Editing a minibinder against a UPF0178 protein

The target was the UPF0178 protein SAMN03080614_100113 from Proteinivoraceae.

Target sequence: MRILVDGDGCPKVVKSCCREIAKKYKLPLTFYTTLAHYSDLTDSQEDHVFLDCKDQSVDIKLVNDTQQGDIVITQDYGLASMVLAKGGNPLGVRGEIFTHDNIDNFLLIRHQNTKLRQAKLLKGGPAKYSNQDINKFRRNLLYLIANLTSNS

Starting binder sequence: QEPLTEEELRRAVFREMLEVIRAEAAAGQEPAQEFFNQYFAGGYGDENYENYEDLEEFLDAFFERIIRSA

A model of the two together, with the target as the first chain:
């Protein structure tokens, strides 16, 4: 199994956690990012896929590369849904384990928030990334690794 | 350090996962506090720390509930 990371918009602490875990447990790790964000990922020992110019090109390449059993780090719910269709295991940057059963709820919440912002009823961005978030991400990543190891 | 077998790797990962959940519970974070209350109430204490199968079953149940309630 391997870890694929949607590198655009991924917090540095999440990337560091992925590097640490992949190194410790000897898992292949690949970051997918646009050339505009290249400097944010420099000096890593992991694999990188750099793409031309547009955020959507990262999504397309990452989904096309996804194989059954891959763990895919992304906060893009549309991408996560496509990863699920490929037999991958999408995990959000705040530790959200996306499943066939729950992905529609995340898509619905995103749709409602878009409508509220269009009506100017929702202000402020997402909550600040916290120590609770990285703890949840770390334990849920470890859970996926353990669960996929046992399925061989 | 010698390479780990698949089973040794899985045990190491589960132990690290438990340590993260323990740290979350100590910080008052949910659902980790609830997990440890159930774990302790079930008689799974420090003397049972090396009982890997019971820990695995408990963690699987914990995560299954978390995933379903998300």
């Amino acid at each position: 199994m391997r870890i694929l990371v949607d590198g655009d918009g991924c917090p540095k602490v999440v990337k560091s956690c992925c590097r640490e875990i992949a190194k410790k447990y000897k898992l292949p790790l690949t970051f997918y990012t646009t050339l505009a964000h290249y400097s944010d990922l420099t000096d890593s020992q992991e694999d990188h896929v750099f793409l031309d110019c547009k955020d959507q090109s990262v999504d397309i390449k990452l989904v096309n590369d996804t194989q059954q059993g891959d763990i895919v780090i992304t906060q893009d719910y549309g991408l996560a849904s496509m990863v699920l269709a490929k037999g991958g295991n999408p995990l959000g940057v705040r530790g959200e384990i996306f499943t066939h059963d729950n992905i529609d709820n995340f898509l619905l919440i995103r749709h409602q928030n878009t409508k509220l912002r269009q009506a100017k009823l929702l202000k402020g961005g997402p909550a600040k990334y916290s120590n609770q978030d990285i703890n949840k991400f770390r334990r849920n990543l470890l859970y996926l690794i353990a669960n996929l190891t046992s399925n061989s | 350090q010698e390479p780990l077998t698949e089973e040794e790797l899985r045990r190491a990962v589960f132990r690290e996962m438990l340590e993260v959940i323990r740290a979350e519970a100590a910080a008052g974070q949910e659902p980790a506090q609830e997990f440890f209350n159930q774990y302790f109430a079930g008689g799974y204490g420090d003397e049972n720390y090396e009982n890997y199968e019971d820990l695995e079953e408990f963690l699987d149940a914990f995560f299954e509930r978390i995933i379903r309630s998300a």

Nothing here was measured; all structures and outcomes are computed predictions.

In the first trial, the modeled complex suggested that E16F/V20M, versus the starting baseline, greatly loosened binding. Binder Glu16 had formed salt bridges with target Lys24 and Arg138 and a hydrogen bond with Tyr25, while binder Val20 lay against target Asn135, Arg138 and Arg139. The variant could not be placed reliably, perhaps because phenylalanine cannot replace those polar bonds.

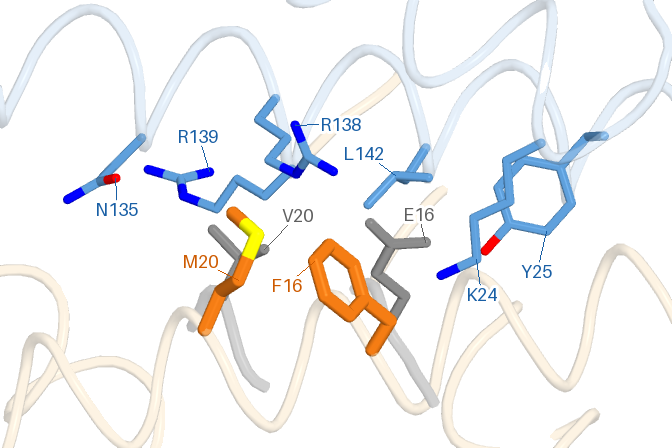
E16F/V20M is overlaid on the earlier pose, with old side chains gray, new ones orange and target residues, including Lys24, Tyr25 and Arg138, blue. Each close-up shows one of several predicted models, with close polar atoms joined by dashes; some don't hold up in repeat predictions, and the text doesn't count them.

The predicted outcome for V13Q/E24Q, compared with the baseline, was a large loss. In the binder's first helix, Val13 had sat among target Tyr25, Leu142, Ile145 and Ala146, and binder Glu24 had paired with target Arg139. No dependable complex emerged. Either putting an amide in a hydrophobic patch or neutralizing the acid could have been responsible.

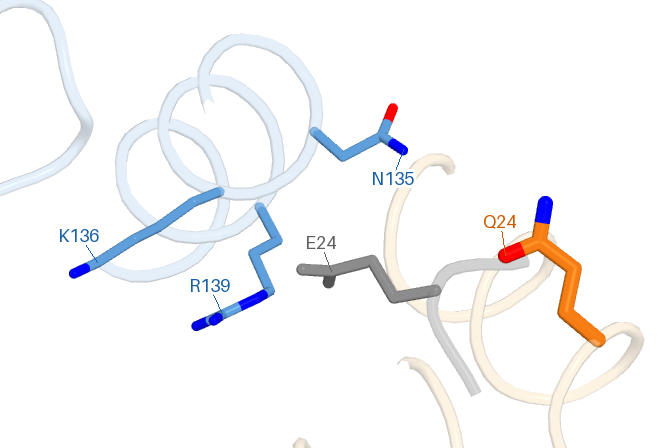
E24Q is overlaid on the earlier pose near target Asn135, Lys136 and Arg139.

The next trial examined E6P/V20I. Predicted binding was enhanced, and the variant became the baseline. Binder Pro6 gave up glutamate's hydrogen bond to target Ser152 and only grazed Thr149, while binder Ile20 kept valine's neighbors, target Asn135, Arg138 and Arg139. Isoleucine's extra carbon may have fitted the arginine stems better, and proline often suits the start of a helix, but neither edit was tested alone.

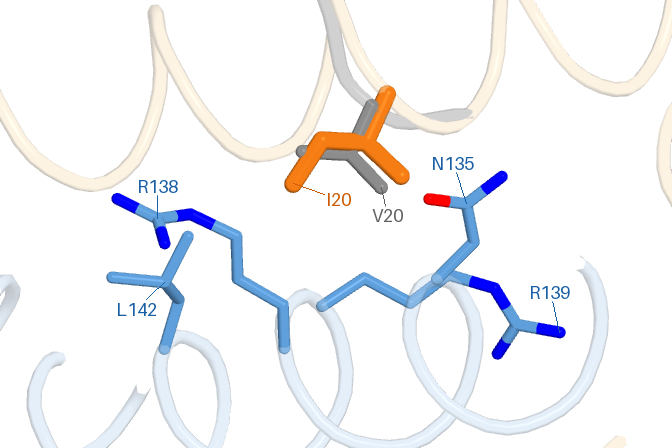
V20I is shown with target Asn135, Arg138 and Arg139.

According to the structural model, E24L/I67V sharply decreased binding. The binder's placement became uncertain. Leucine could not maintain the salt bridge from binder Glu24 to target Arg139, and valine shortened binder Ile67, which had reached from the third helix to target Ile97 and Tyr143. Both helices may therefore have lost support.

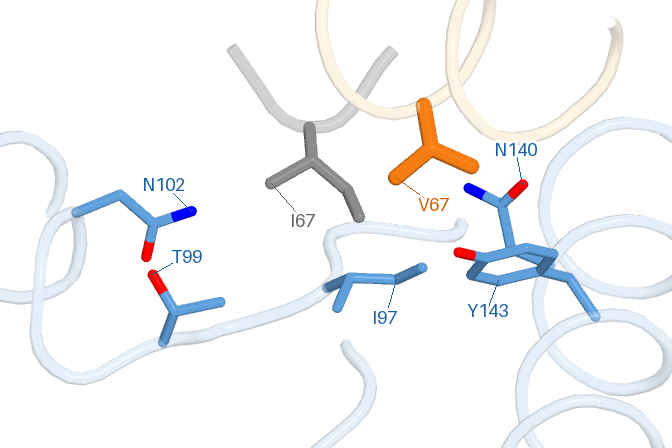
I67V is shown with target Ile97, Asn140 and Tyr143.

Following L9M/E16W, the complex was predicted to be far less stable. Binder Leu9 had touched target Tyr25 and Thr149, but the new contacts could not be read with confidence. As in the first trial, an aromatic ring replaced binder Glu16, making the loss of its charge pairs a plausible cause.

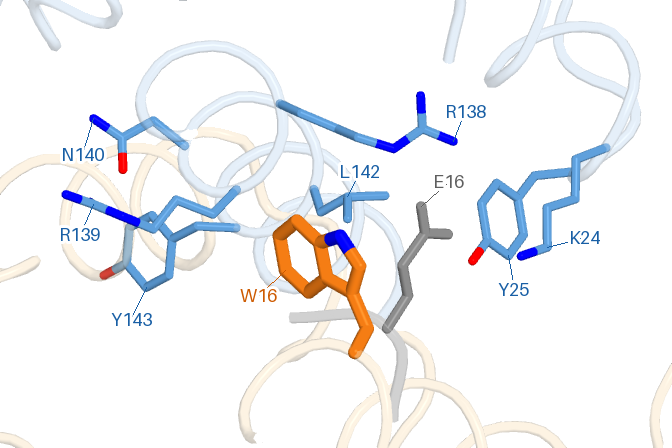
E16W is overlaid on the earlier pose near target Lys24, Tyr25 and Arg138.

As a result of R10S/A12F/I20N, much of the predicted affinity was lost. Binder Arg10 had rested against target Ser150, and binder Ala12 had just reached target Tyr25. With no trustworthy arrangement to inspect, the cause remained open, although polar asparagine seemed a poor substitute for binder Ile20 against the target's arginine stems.

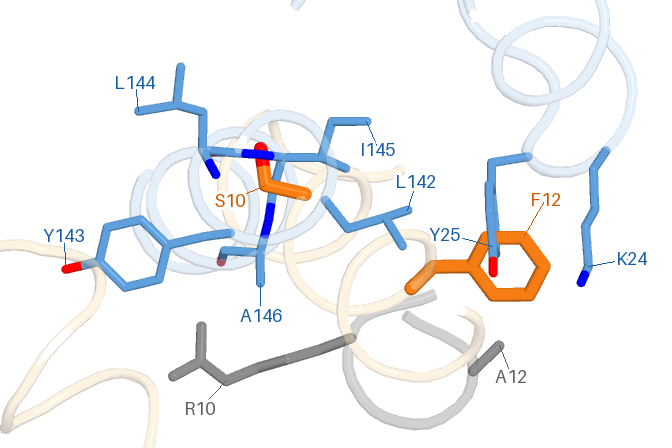
R10S/A12F is overlaid on the earlier pose near target Tyr25 and Ala146.

Modeling suggested that V13E/I67L, versus the baseline, loosened binding severely. No convincing binding mode remained. Glutamate at binder position 13 would have faced target Tyr25, Leu142 and Ala146, where stripping water from a charge should be costly. Altered branching at binder position 67, beside target Ile97 and Tyr143, might also have contributed.

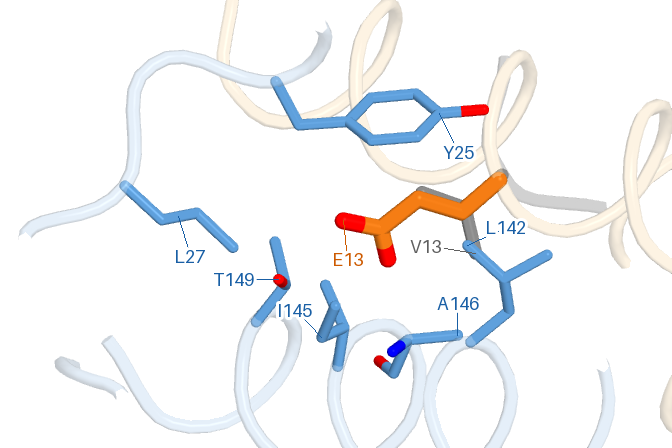
V13E is overlaid on the earlier pose near target Tyr25, Leu142 and Ala146.

For V13M/I20E, the computed outcome against the baseline was a heavy loss. The binder had no well-defined position. Methionine kept binder position 13 hydrophobic but made it longer and more flexible, while glutamate removed the branched hydrocarbon at position 20. The nearby positive charges of target Arg138 and Arg139 were evidently not enough to rescue the pair.

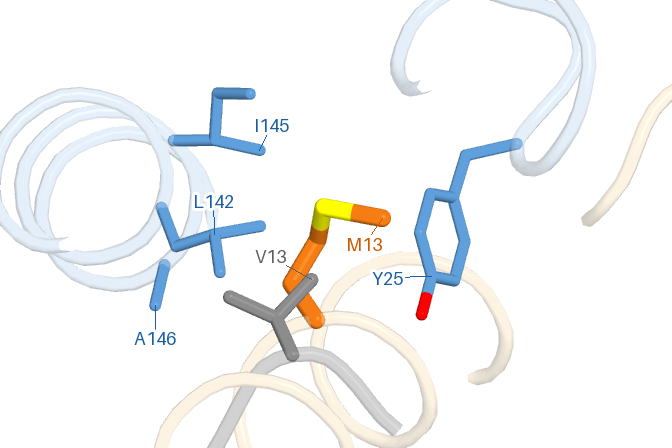
V13M is shown with target Tyr25, Leu142, Ile145 and Ala146.

L9H/E16N was examined next. Predicted binding was greatly diminished, and the geometry was unreliable. Both binder positions had contacted target Tyr25. Histidine was more polar than the leucine it replaced, and asparagine could not form salt bridges with target Lys24 or Arg138, suggesting that bulk was not the only hazard at binder position 16.

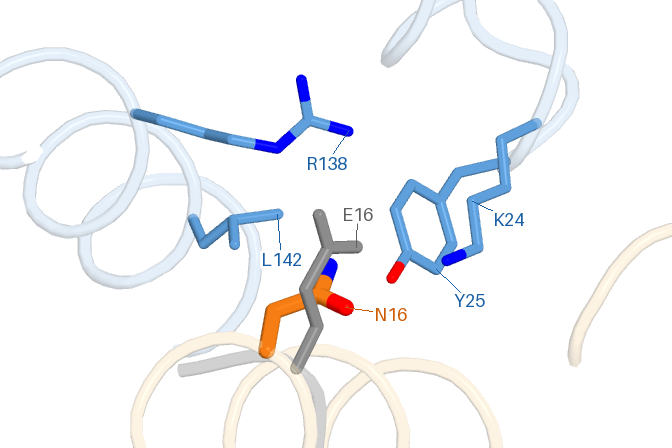
E16N is overlaid on the earlier pose near target Lys24, Tyr25 and Arg138.

According to the model, V13L increased binding, and it was carried forward. Binder Leu13 kept valine's contacts with target Tyr25 and Ala146 and reached Ile145 in place of Leu142. Because this edit stood alone, the gain could be assigned to it. The longer, still branched side chain probably filled the hydrophobic patch more completely.

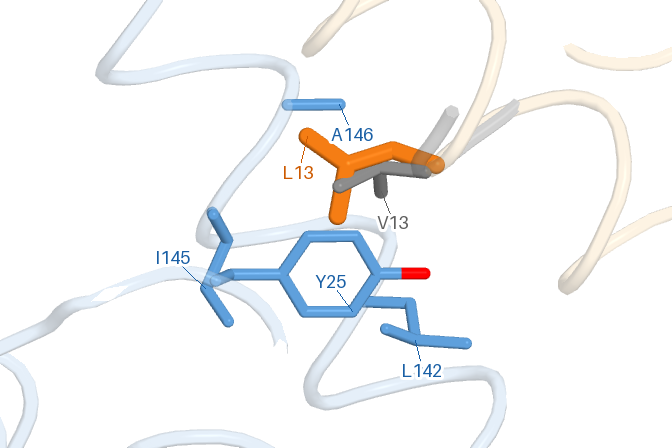
V13L is shown with target Tyr25, Leu142, Ile145 and Ala146.

Following E24Q/Q29N/F62E, the modeled complex was much less stable. Binder Glu24 and Phe62 had both engaged target Arg139, and the binder's loop residue Gln29 had touched target Gln132. The variant found no credible placement. Removing both a salt bridge and an aromatic neighbor from that arginine may have cost more than the new acid could repay.

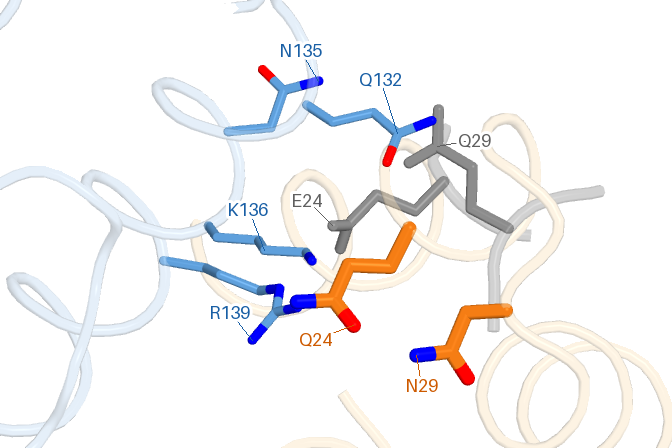
E24Q/Q29N is overlaid on the earlier pose near target Gln132 and Arg139.

As a result of E16D/E24D, predicted affinity was lost, though less drastically. Binder Asp16 still bonded to target Lys24 and Tyr25 but no longer reached Arg138 or Leu142. Binder Asp24 kept the salt bridge to target Arg139 but lost Asn135. New contacts elsewhere, including a hydrogen bond from binder Gln29 to target Gln132, did not compensate. Since charge was preserved, side-chain length appeared to matter at one or both sites.

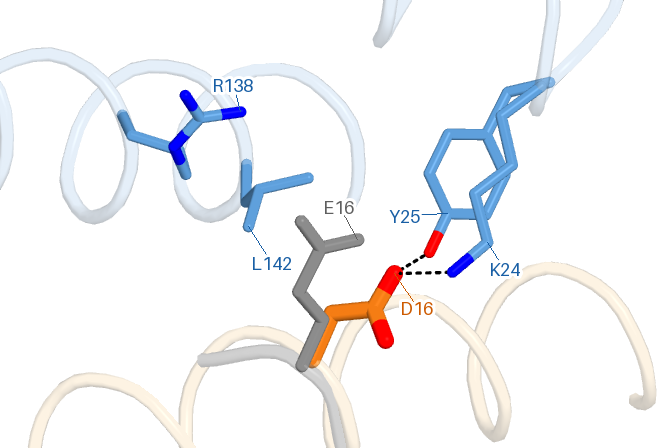
E16D is shown with target Lys24, Tyr25, Arg138 and Leu142.

The following trial examined A12Q/A70Q. Computed binding was enhanced, giving a new baseline. Binder Gln12 settled against target Tyr25, which alanine had only brushed. Binder Ala70 had scarcely met target Asn102, whereas its replacement contacted target Glu96, Ile97 and Phe106 and hydrogen bonded to the Ile97 backbone. Binder Leu13 also picked up target Leu142. The broader interface apparently outweighed the loss of the salt bridge between binder Glu16 and target Arg138.

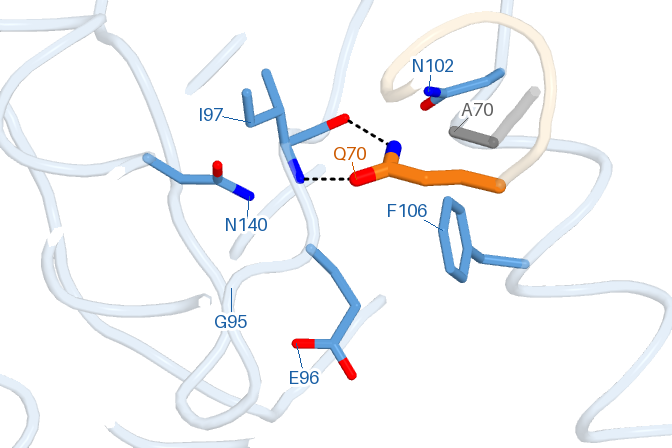
A70Q is shown with target Glu96, Ile97 and Phe106.

The modeled complex suggested that L9M/A26K/I66V tightened binding, and all three edits joined the baseline. The contacts did not explain why. Binder Met9 touched target Tyr25 as leucine had, binder position 26 still made no lasting contact, and binder position 66 still skimmed target Arg139 and Asn140. Methionine's acceptance here did point toward E16W as the liability in the earlier L9M/E16W trial.

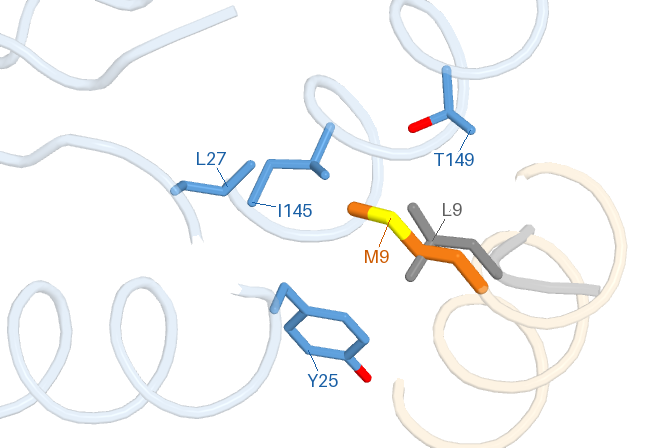
L9M is shown with target Tyr25, Leu27 and Thr149.

The predicted outcome for M17V/F63M was roughly a wash, so the baseline stayed. Binder Val17 retained methionine's contacts with target Leu142 and Tyr143, while binder Met63 kept target Asn140 and Tyr143 but lost Arg139. Binder Ile20 also lost target Asn135. Gains elsewhere, including a hydrogen bond from binder Asp60 to target Tyr143, may have offset these losses.

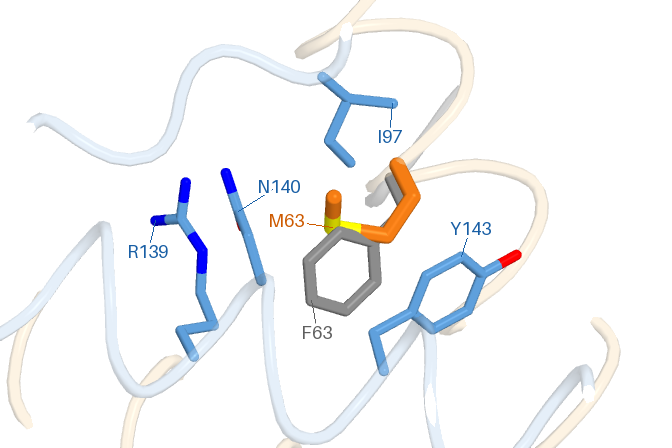
F63M is shown with target Arg139, Asn140 and Tyr143.

According to the structural model, M17L/F63L decreased binding greatly. Binder Leu17 added target Arg139 to its neighbors, while binder Leu63 kept target Tyr143 but exchanged Arg139 and Asn140 for Ile97. Binder Ile20 and Gln29 lost target Asn135 and Gln132, respectively. The leucines may have shifted how the helices sat, although these contacts only partly explained so large a drop.

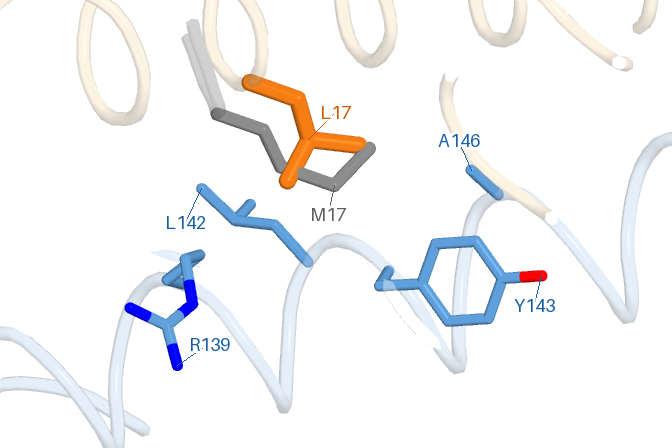
M17L is shown with target Arg139, Leu142 and Tyr143.

The best design therefore carried E6P/L9M/A12Q/V13L/V20I/A26K/I66V/A70Q. It was predicted to bind far better than the starting design, and its interface was modeled with confidence.

Final binder sequence: QEPLTPEEMRRQLFREMLEIIRAEAKAGQEPAQEFFNQYFAGGYGDENYENYEDLEEFLDAFFERVIRSQ

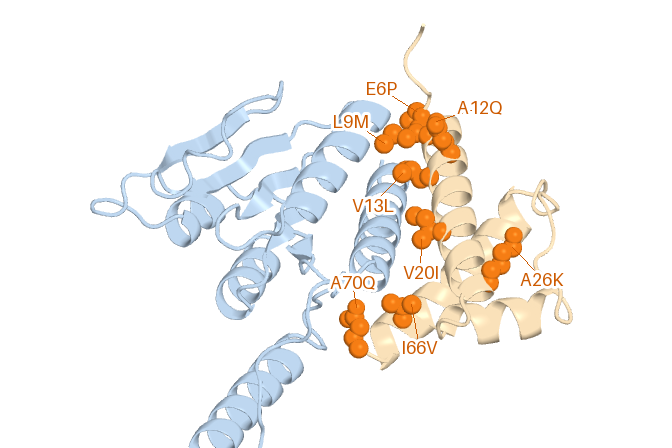
The final complex shows the target in pale blue and the binder in pale orange, with side chains that differ from the start as orange spheres.

The predictions favored a first binder helix with a hydrophobic center. Binder Leu13, the only edit tested alone, suited the patch formed by target Tyr25, Leu142, Ile145 and Ala146, with binder Met9 and Gln12 also covering that tyrosine. Binder Met17 met target Leu142 and Tyr143, and branched, nonpolar binder Ile20 lay along target Arg138 and Arg139. Long acids were preferred alongside: binder Glu16 for target Lys24 and Tyr25, and binder Glu24 for target Arg139. Farther along the binder, the favored design used aromatic Phe62 and Phe63 against target Arg139, binder Ile67 against target Ile97, and a terminal glutamine able to bond to the target backbone there.

The predictions disfavored variants with polar or charged residues at binder positions 13 and 20, with the acids at 16 and 24 removed or shortened, or with leucine at both 17 and 63. Hydrophobicity alone was no guarantee, since methionine at 13 or 20 and valine or leucine at 67 also appeared in variants predicted to bind far worse. All these warnings came from combined edits, but together they pointed to closely fitted nonpolar side chains flanked by glutamates long enough to reach their partners.